# Antibody Fv design against a Sphingomonadaceae helix-turn-helix transcriptional regulator

Target, a helix-turn-helix transcriptional regulator from Sphingomonadaceae (possibly one domain of it): MAGRARQLIARNVRALREARRMTQEDLAGEAEVDRSYISEIENAHFSVSADLVEKLADVFGVEIYEMFHPDTAENAKHASLG

Starting Fv, with heavy (H:) and light (L:) chains each numbered sequentially: VH: QVQLQESGPGLVKPSETLSLTCTVSGGSMRFILFRWGWIRQPPGKGLEWIGSINYRGTAYYNPSLKSRVTISVDTSKNQFSLKMNSMTAADTAVYYCAREVVLRFRLRGRRIILVVQYWGQGTLVTVSS VL: QSALTQPPSVSGAPGQRVAISCTGSSANIGGGNDVHWYQQLPRTAPKLLIYGNSKRPSGVPDRFSGSQSGTSASLVITGLQPEDEADYFCQSLDSSGTNIVFGTGTKVTVL

All structures and effects of sequence changes were inferred from computational predictions, and none was measured.

1. With H:R108→G, the predicted association with the target seemed to hold. In the parent, this CDR-H3 arginine formed a salt bridge with target E32 and a hydrogen bond to the backbone of target G29. Glycine made no lasting contact, and H:F34 also lost its contact with target H78. These interactions appeared dispensable, but their removal brought no gain, and the parent was kept.

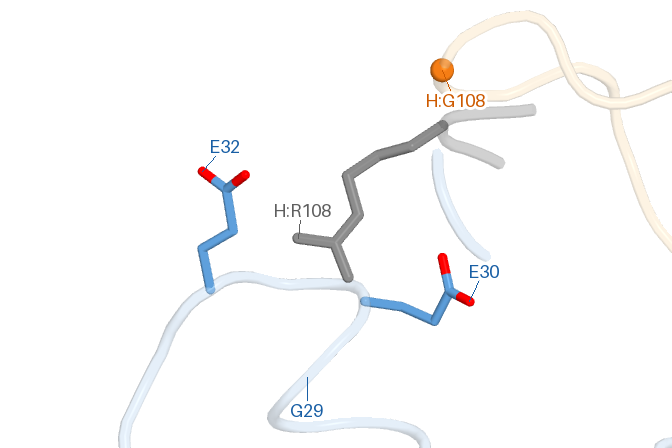
H:R108→G near target G29, E30 and E32, with the old side chain in gray, the new one in orange and target residues in blue. Here and below, any dashes link polar atoms that lie close in one sampled model; some don't hold up in repeat predictions, and the text doesn't count them.

2. Predicted affinity for H:R99→Q/H:R106→Q/H:V115→F was severely compromised. In the parent's CDR-H3, H:R99 hydrogen-bonded to the backbone of target H78, H:R106 paired with target E30, and H:V115 lay against target L81. The candidate could not be placed reliably on the target and was dropped. Lost arginine contacts or crowding by phenylalanine could have been responsible.

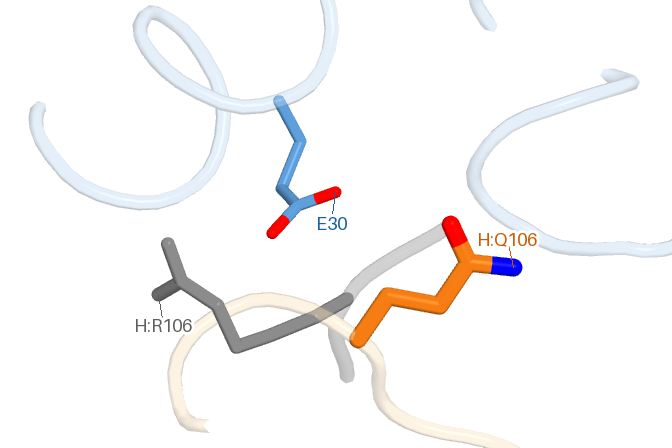
H:R106→Q beside target E30.

3. Variant H:F34→I was predicted to be strongly affinity-lowering. The CDR-H1 phenylalanine had rested on H78 and A79 in the target's last helix, and with isoleucine no dependable binding mode emerged. A shorter, branched side chain probably could not cover that surface as the flat ring did. The phenylalanine stayed.

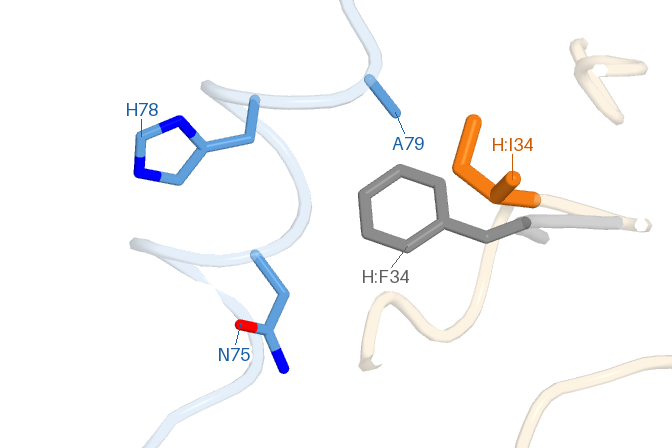
H:F34→I with target N75, H78 and A79.

4. With H:R104→P, the modelled association seemed to improve greatly. This CDR-H3 position kept its backbone hydrogen bond to target R20 and gave up the arginine's bond to the backbone of target D58. Elsewhere, framework residue L:Y51 gained a hydrogen bond to the backbone of target G82. Proline added no contact of its own, so it may have helped by stiffening the loop in a suitable shape. This candidate became the parent.

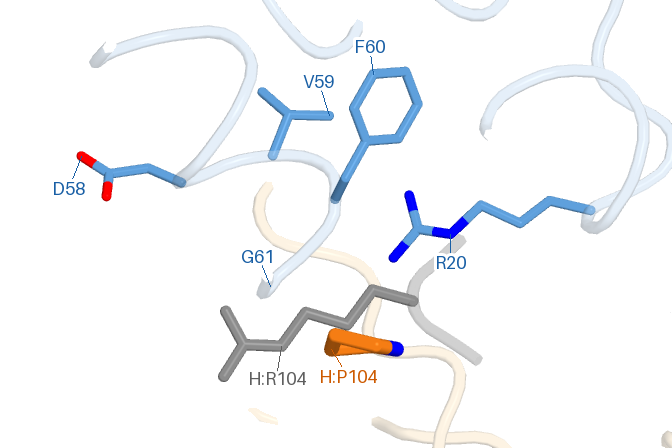
H:R104→P with target R20 and D58 through G61.

5. Expected affinity for H:L33→K fell sharply. The CDR-H1 leucine had made a hydrophobic contact with target V62, whereas the lysine candidate had no well-defined position on the target. Placing a charge against this nonpolar patch was probably costly, and the leucine was retained.

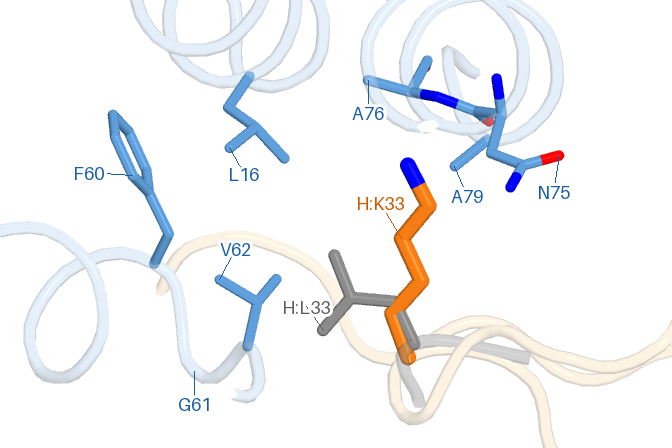
H:L33→K laid onto the earlier design's pose, among target residues including F60, G61 and V62.

6. Variant H:P104→R/H:Q117→L was computed to lower affinity greatly. In the parent's CDR-H3, the backbone of H:P104 bonded to target R20, while H:Q117 bonded to the backbones of target H78 and S80 and touched L81. The candidate gave no reliable complex and was discarded. It differed from the starting design, which had a defined interface, only at H:117. That suggested a need for the glutamine's hydrogen bonds, which a leucine side chain cannot make.

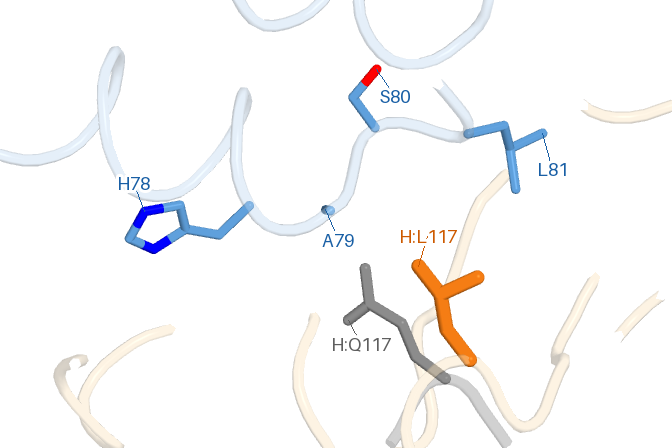
H:Q117→L beside target H78, A79, S80 and L81.

7. With H:L107→K, the predicted association seemed to deteriorate. The backbone of this CDR-H3 residue still hydrogen-bonded to target E30, but the leucine's packing against that residue was gone. Lysine formed no salt bridge in return, despite the acidic neighbour, so it apparently gave up a contact for nothing. The parent was kept.

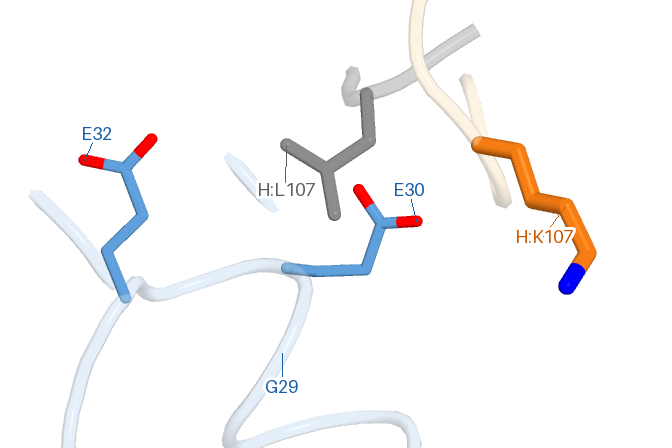
H:L107→K near target G29, E30 and E32.

8. Modelled affinity for H:F31→L/H:Y55→F/L:Y51→A was badly compromised. H:F31 in CDR-H1 had covered target V62, E66, N75 and A76, and H:Y55 in CDR-H2 had hydrogen-bonded to target Y65. L:Y51 had leaned on target L81 while bonding to R21 and the G82 backbone. The candidate, short of two rings and two hydroxyls, found no trustworthy placement and was dropped. The cost of each change could not be separated.

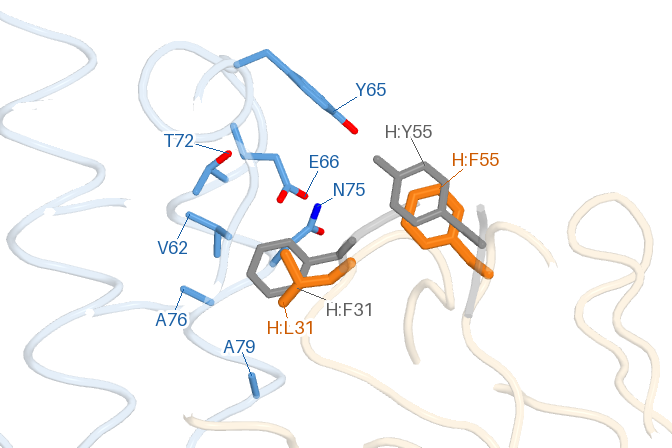
H:F31→L/H:Y55→F with target residues including V62, Y65, E66, N75 and A76.

9. Variant H:F31→S/H:R56→E/H:V115→I was predicted to be far weaker in affinity. The changes affected the broad aromatic contact of H:F31, a salt bridge from H:R56 in CDR-H2 to target E63, and the contact of H:V115 with target L81. No convincing complex was obtained, and the parent stayed. Serine may have left a gap and glutamate may have repelled target E63, but none of the changes was tested alone.

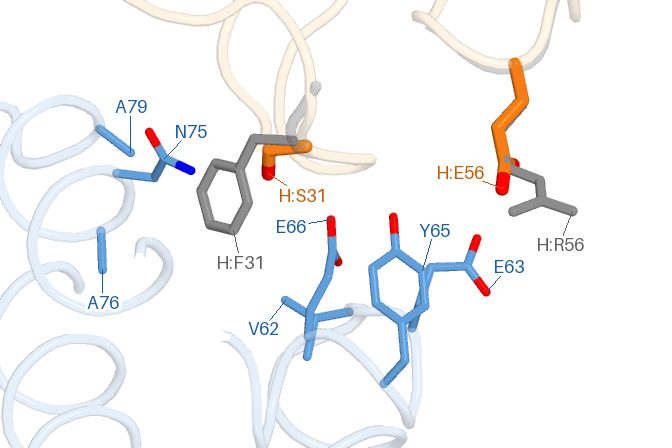
H:F31→S/H:R56→E laid onto the earlier design's pose, near target V62, E63, E66, N75 and A76.

10. With H:R106→Y/H:R108→G/L:K55→Q, the computed association seemed to improve. H:R106 had only grazed target E30 and V59 in the parent, whereas the tyrosine lay against target R20 and R21. H:108 went from no stable contact to brushing target M22, D26 and E30. In CDR-L2, L:Q55 hydrogen-bonded to target R21, which the lysine had scarcely reached. H:F105 also gained a contact with target V59, and H:L107 now met target R21 and formed a backbone-to-backbone hydrogen bond with R20. Removing three positive charges may have eased the approach to these target arginines. All three changes were carried forward.

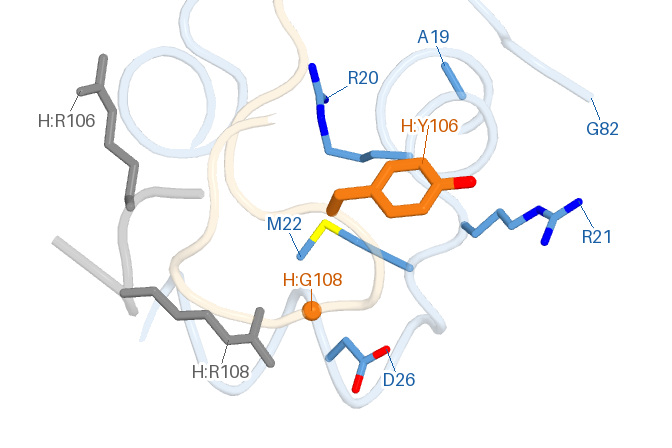
H:R106→Y/H:R108→G near target R20, R21, M22 and D26, with the old binder laid onto the new pose.

11. Predicted affinity for H:L107→D was compromised. Aspartate kept neither the leucine's backbone bond with target R20 nor its contact with R21. Its neighbours suffered too, as H:F105 left target E30 and V59, and H:Y106 left target R20. The charge seemed to unsettle this stretch of the loop instead of pairing with the target arginines, and the change was not kept.

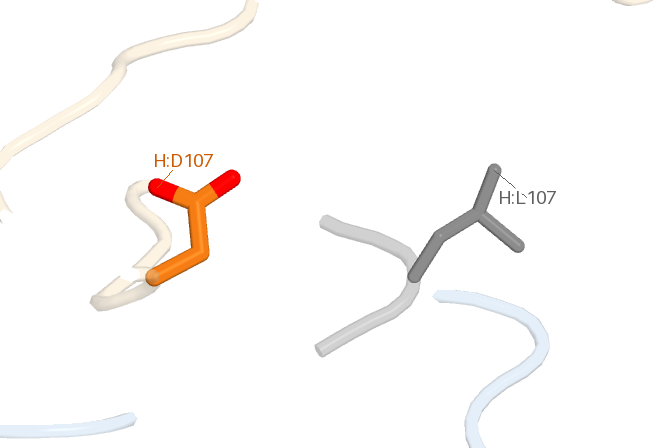
H:L107→D, with the old binder laid onto the new pose and no target residue close enough to draw.

12. Variant H:R56→L/H:L107→G was modelled as affinity-enhancing. H:L56 settled against target E63, which the arginine only skimmed in this parent. H:G107 kept the backbone bond with target R20 but lost the contact with R21. New hydrogen bonds joined H:Y55 to target E66 and L:Y51 to target R21, while H:F31 lost target V62 and H:Q117 lost its bond to target S80. Neither change could be credited alone, although H:107 evidently did not require a large side chain. This candidate became the parent.

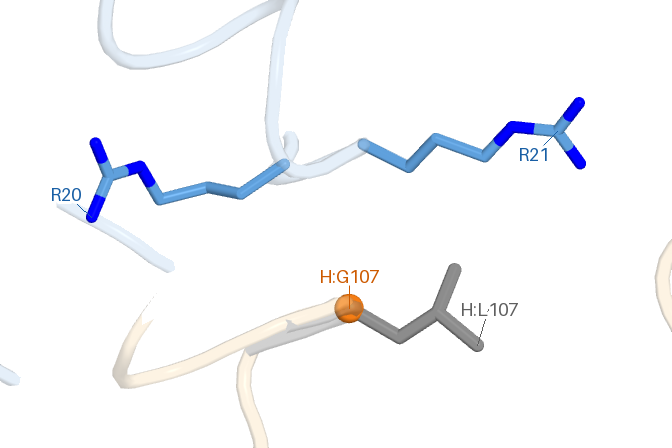
H:L107→G beside target R20 and R21.

13. With H:V101→Q/L:S58→L, the expected association seemed to weaken. Glutamine in CDR-H3 touched target A79 as valine had, and L:58 in CDR-L2 remained in marginal contact with target L81 and G82. The changed residues' own contacts therefore did not explain the result, though H:Q117 lost its hydrogen bond to the backbone of target H78, which may have contributed. The parent was kept.

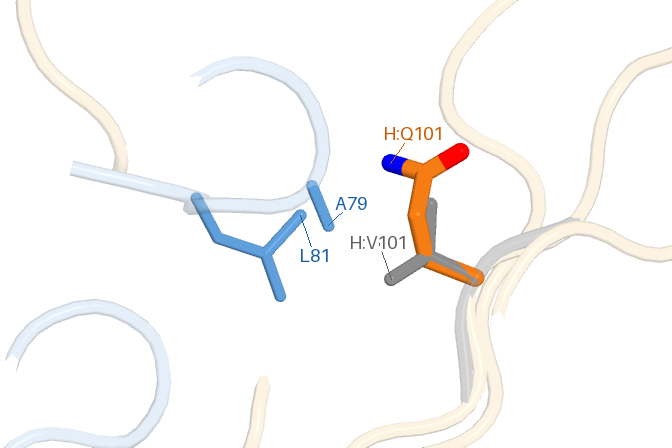
H:V101→Q with target A79 and L81.

14. Computed affinity for L:R56→G was essentially unaltered. This CDR-L2 position made only glancing contact with target G82 before and after the change, so its side chain probably contributed little. The change was not adopted.

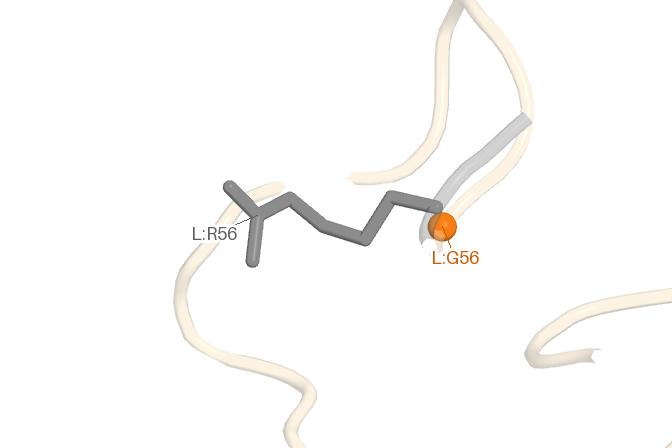
L:R56→G, with no target residue near enough to be shown.

15. Variant H:I32→V/H:L33→F/H:P104→I was predicted to be strongly affinity-lowering. In CDR-H1, H:I32 had sat against target V62 and E66, with a backbone hydrogen bond to the latter, and H:L33 had also touched V62. The backbone of H:P104 had bonded to target R20. The candidate's placement was uncertain, and it was set aside. A poorer fit around target V62 and the loss of proline's rigidity were both plausible causes.

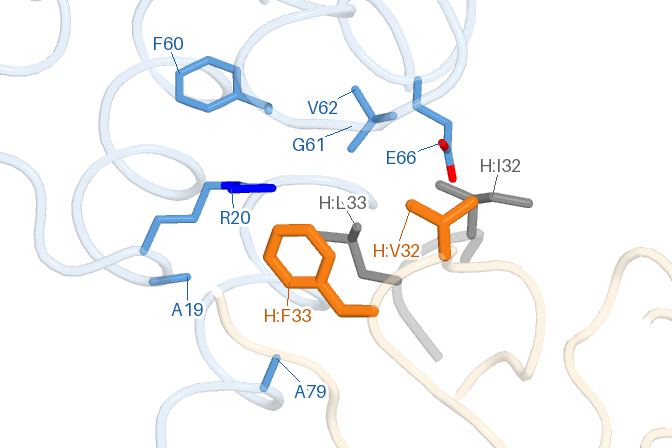
H:L33→F/H:I32→V among target residues including F60, G61, V62 and E66.

16. With H:Y106→R, the predicted association seemed to deteriorate greatly. Tyrosine had lain along target R20 and R21 and hydrogen-bonded to R21, whereas arginine merely brushed target E30. H:F105 lost target E30 and V59, and H:Y55 lost its bond to target E66. New contacts of H:F31, H:I32 and L:L48 with target V62, E63 and L81, respectively, did not compensate. This single reversion isolated the value of the tyrosine, whose ring probably suited two target arginines better than another positive charge did. The parent was kept.

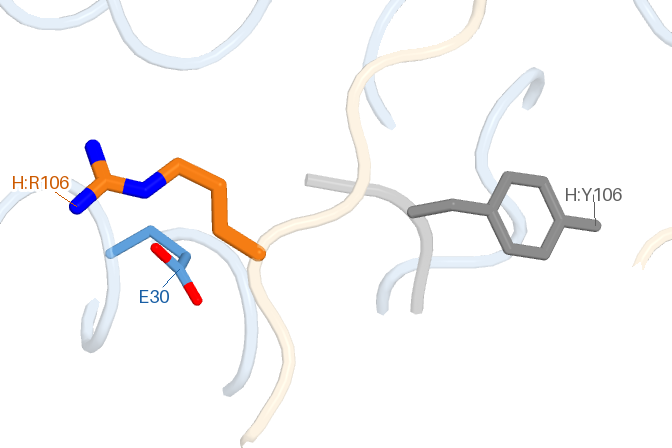
H:Y106→R near target E30, with the old binder laid onto the new pose.

The best design was candidate 12, which carried H:R56→L/H:R104→P/H:R106→Y/H:L107→G/H:R108→G/L:K55→Q. Its interface was modelled with confidence, and it was predicted to bind far better than the starting design.

Final sequence: VH: QVQLQESGPGLVKPSETLSLTCTVSGGSMRFILFRWGWIRQPPGKGLEWIGSINYLGTAYYNPSLKSRVTISVDTSKNQFSLKMNSMTAADTAVYYCAREVVLPFYGGGRRIILVVQYWGQGTLVTVSS VL: QSALTQPPSVSGAPGQRVAISCTGSSANIGGGNDVHWYQQLPRTAPKLLIYGNSQRPSGVPDRFSGSQSGTSASLVITGLQPEDEADYFCQSLDSSGTNIVFGTGTKVTVL

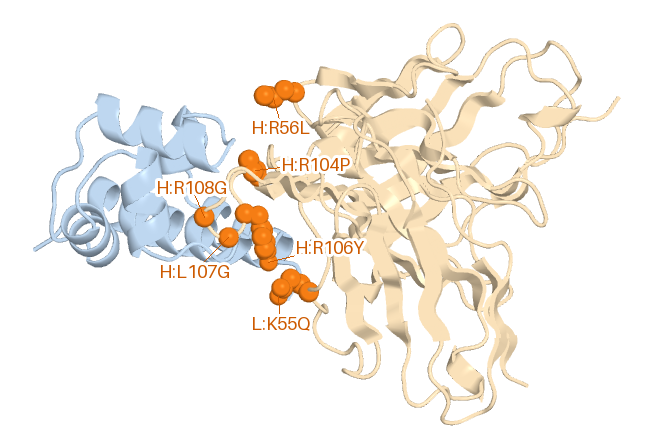
The whole final complex, with the target in pale blue, the binder in pale orange and side chains that differ from the start as orange spheres.

The predictions favored uncharged partners for target R20 and R21. The clearest evidence was for proline at H:104 and tyrosine at H:106, which were accompanied by a backbone hydrogen bond from H:G107 and polar contacts from L:Y51 and L:Q55. Nearby in the best design, H:F105 covered target M22, E30 and V59, and H:R110 formed a salt bridge with E30.

Along target V62 to E66, the favored design placed aliphatic side chains at H:32, H:33 and H:56 and a hydrogen-bonding tyrosine at H:55. Against the target's last helix and tail, the predictions favored the ring of H:F34 and the amide of H:Q117. H:F31, H:R99, H:V101 and H:V115 also lined this surface but were changed only in combinations, so their individual importance remained uncertain.

The single changes that the predictions disfavored were lysine at H:33, isoleucine at H:34, arginine at H:104 or H:106, and a charge of either sign at H:107. The arginines at H:108 and L:56 could be removed with little predicted effect.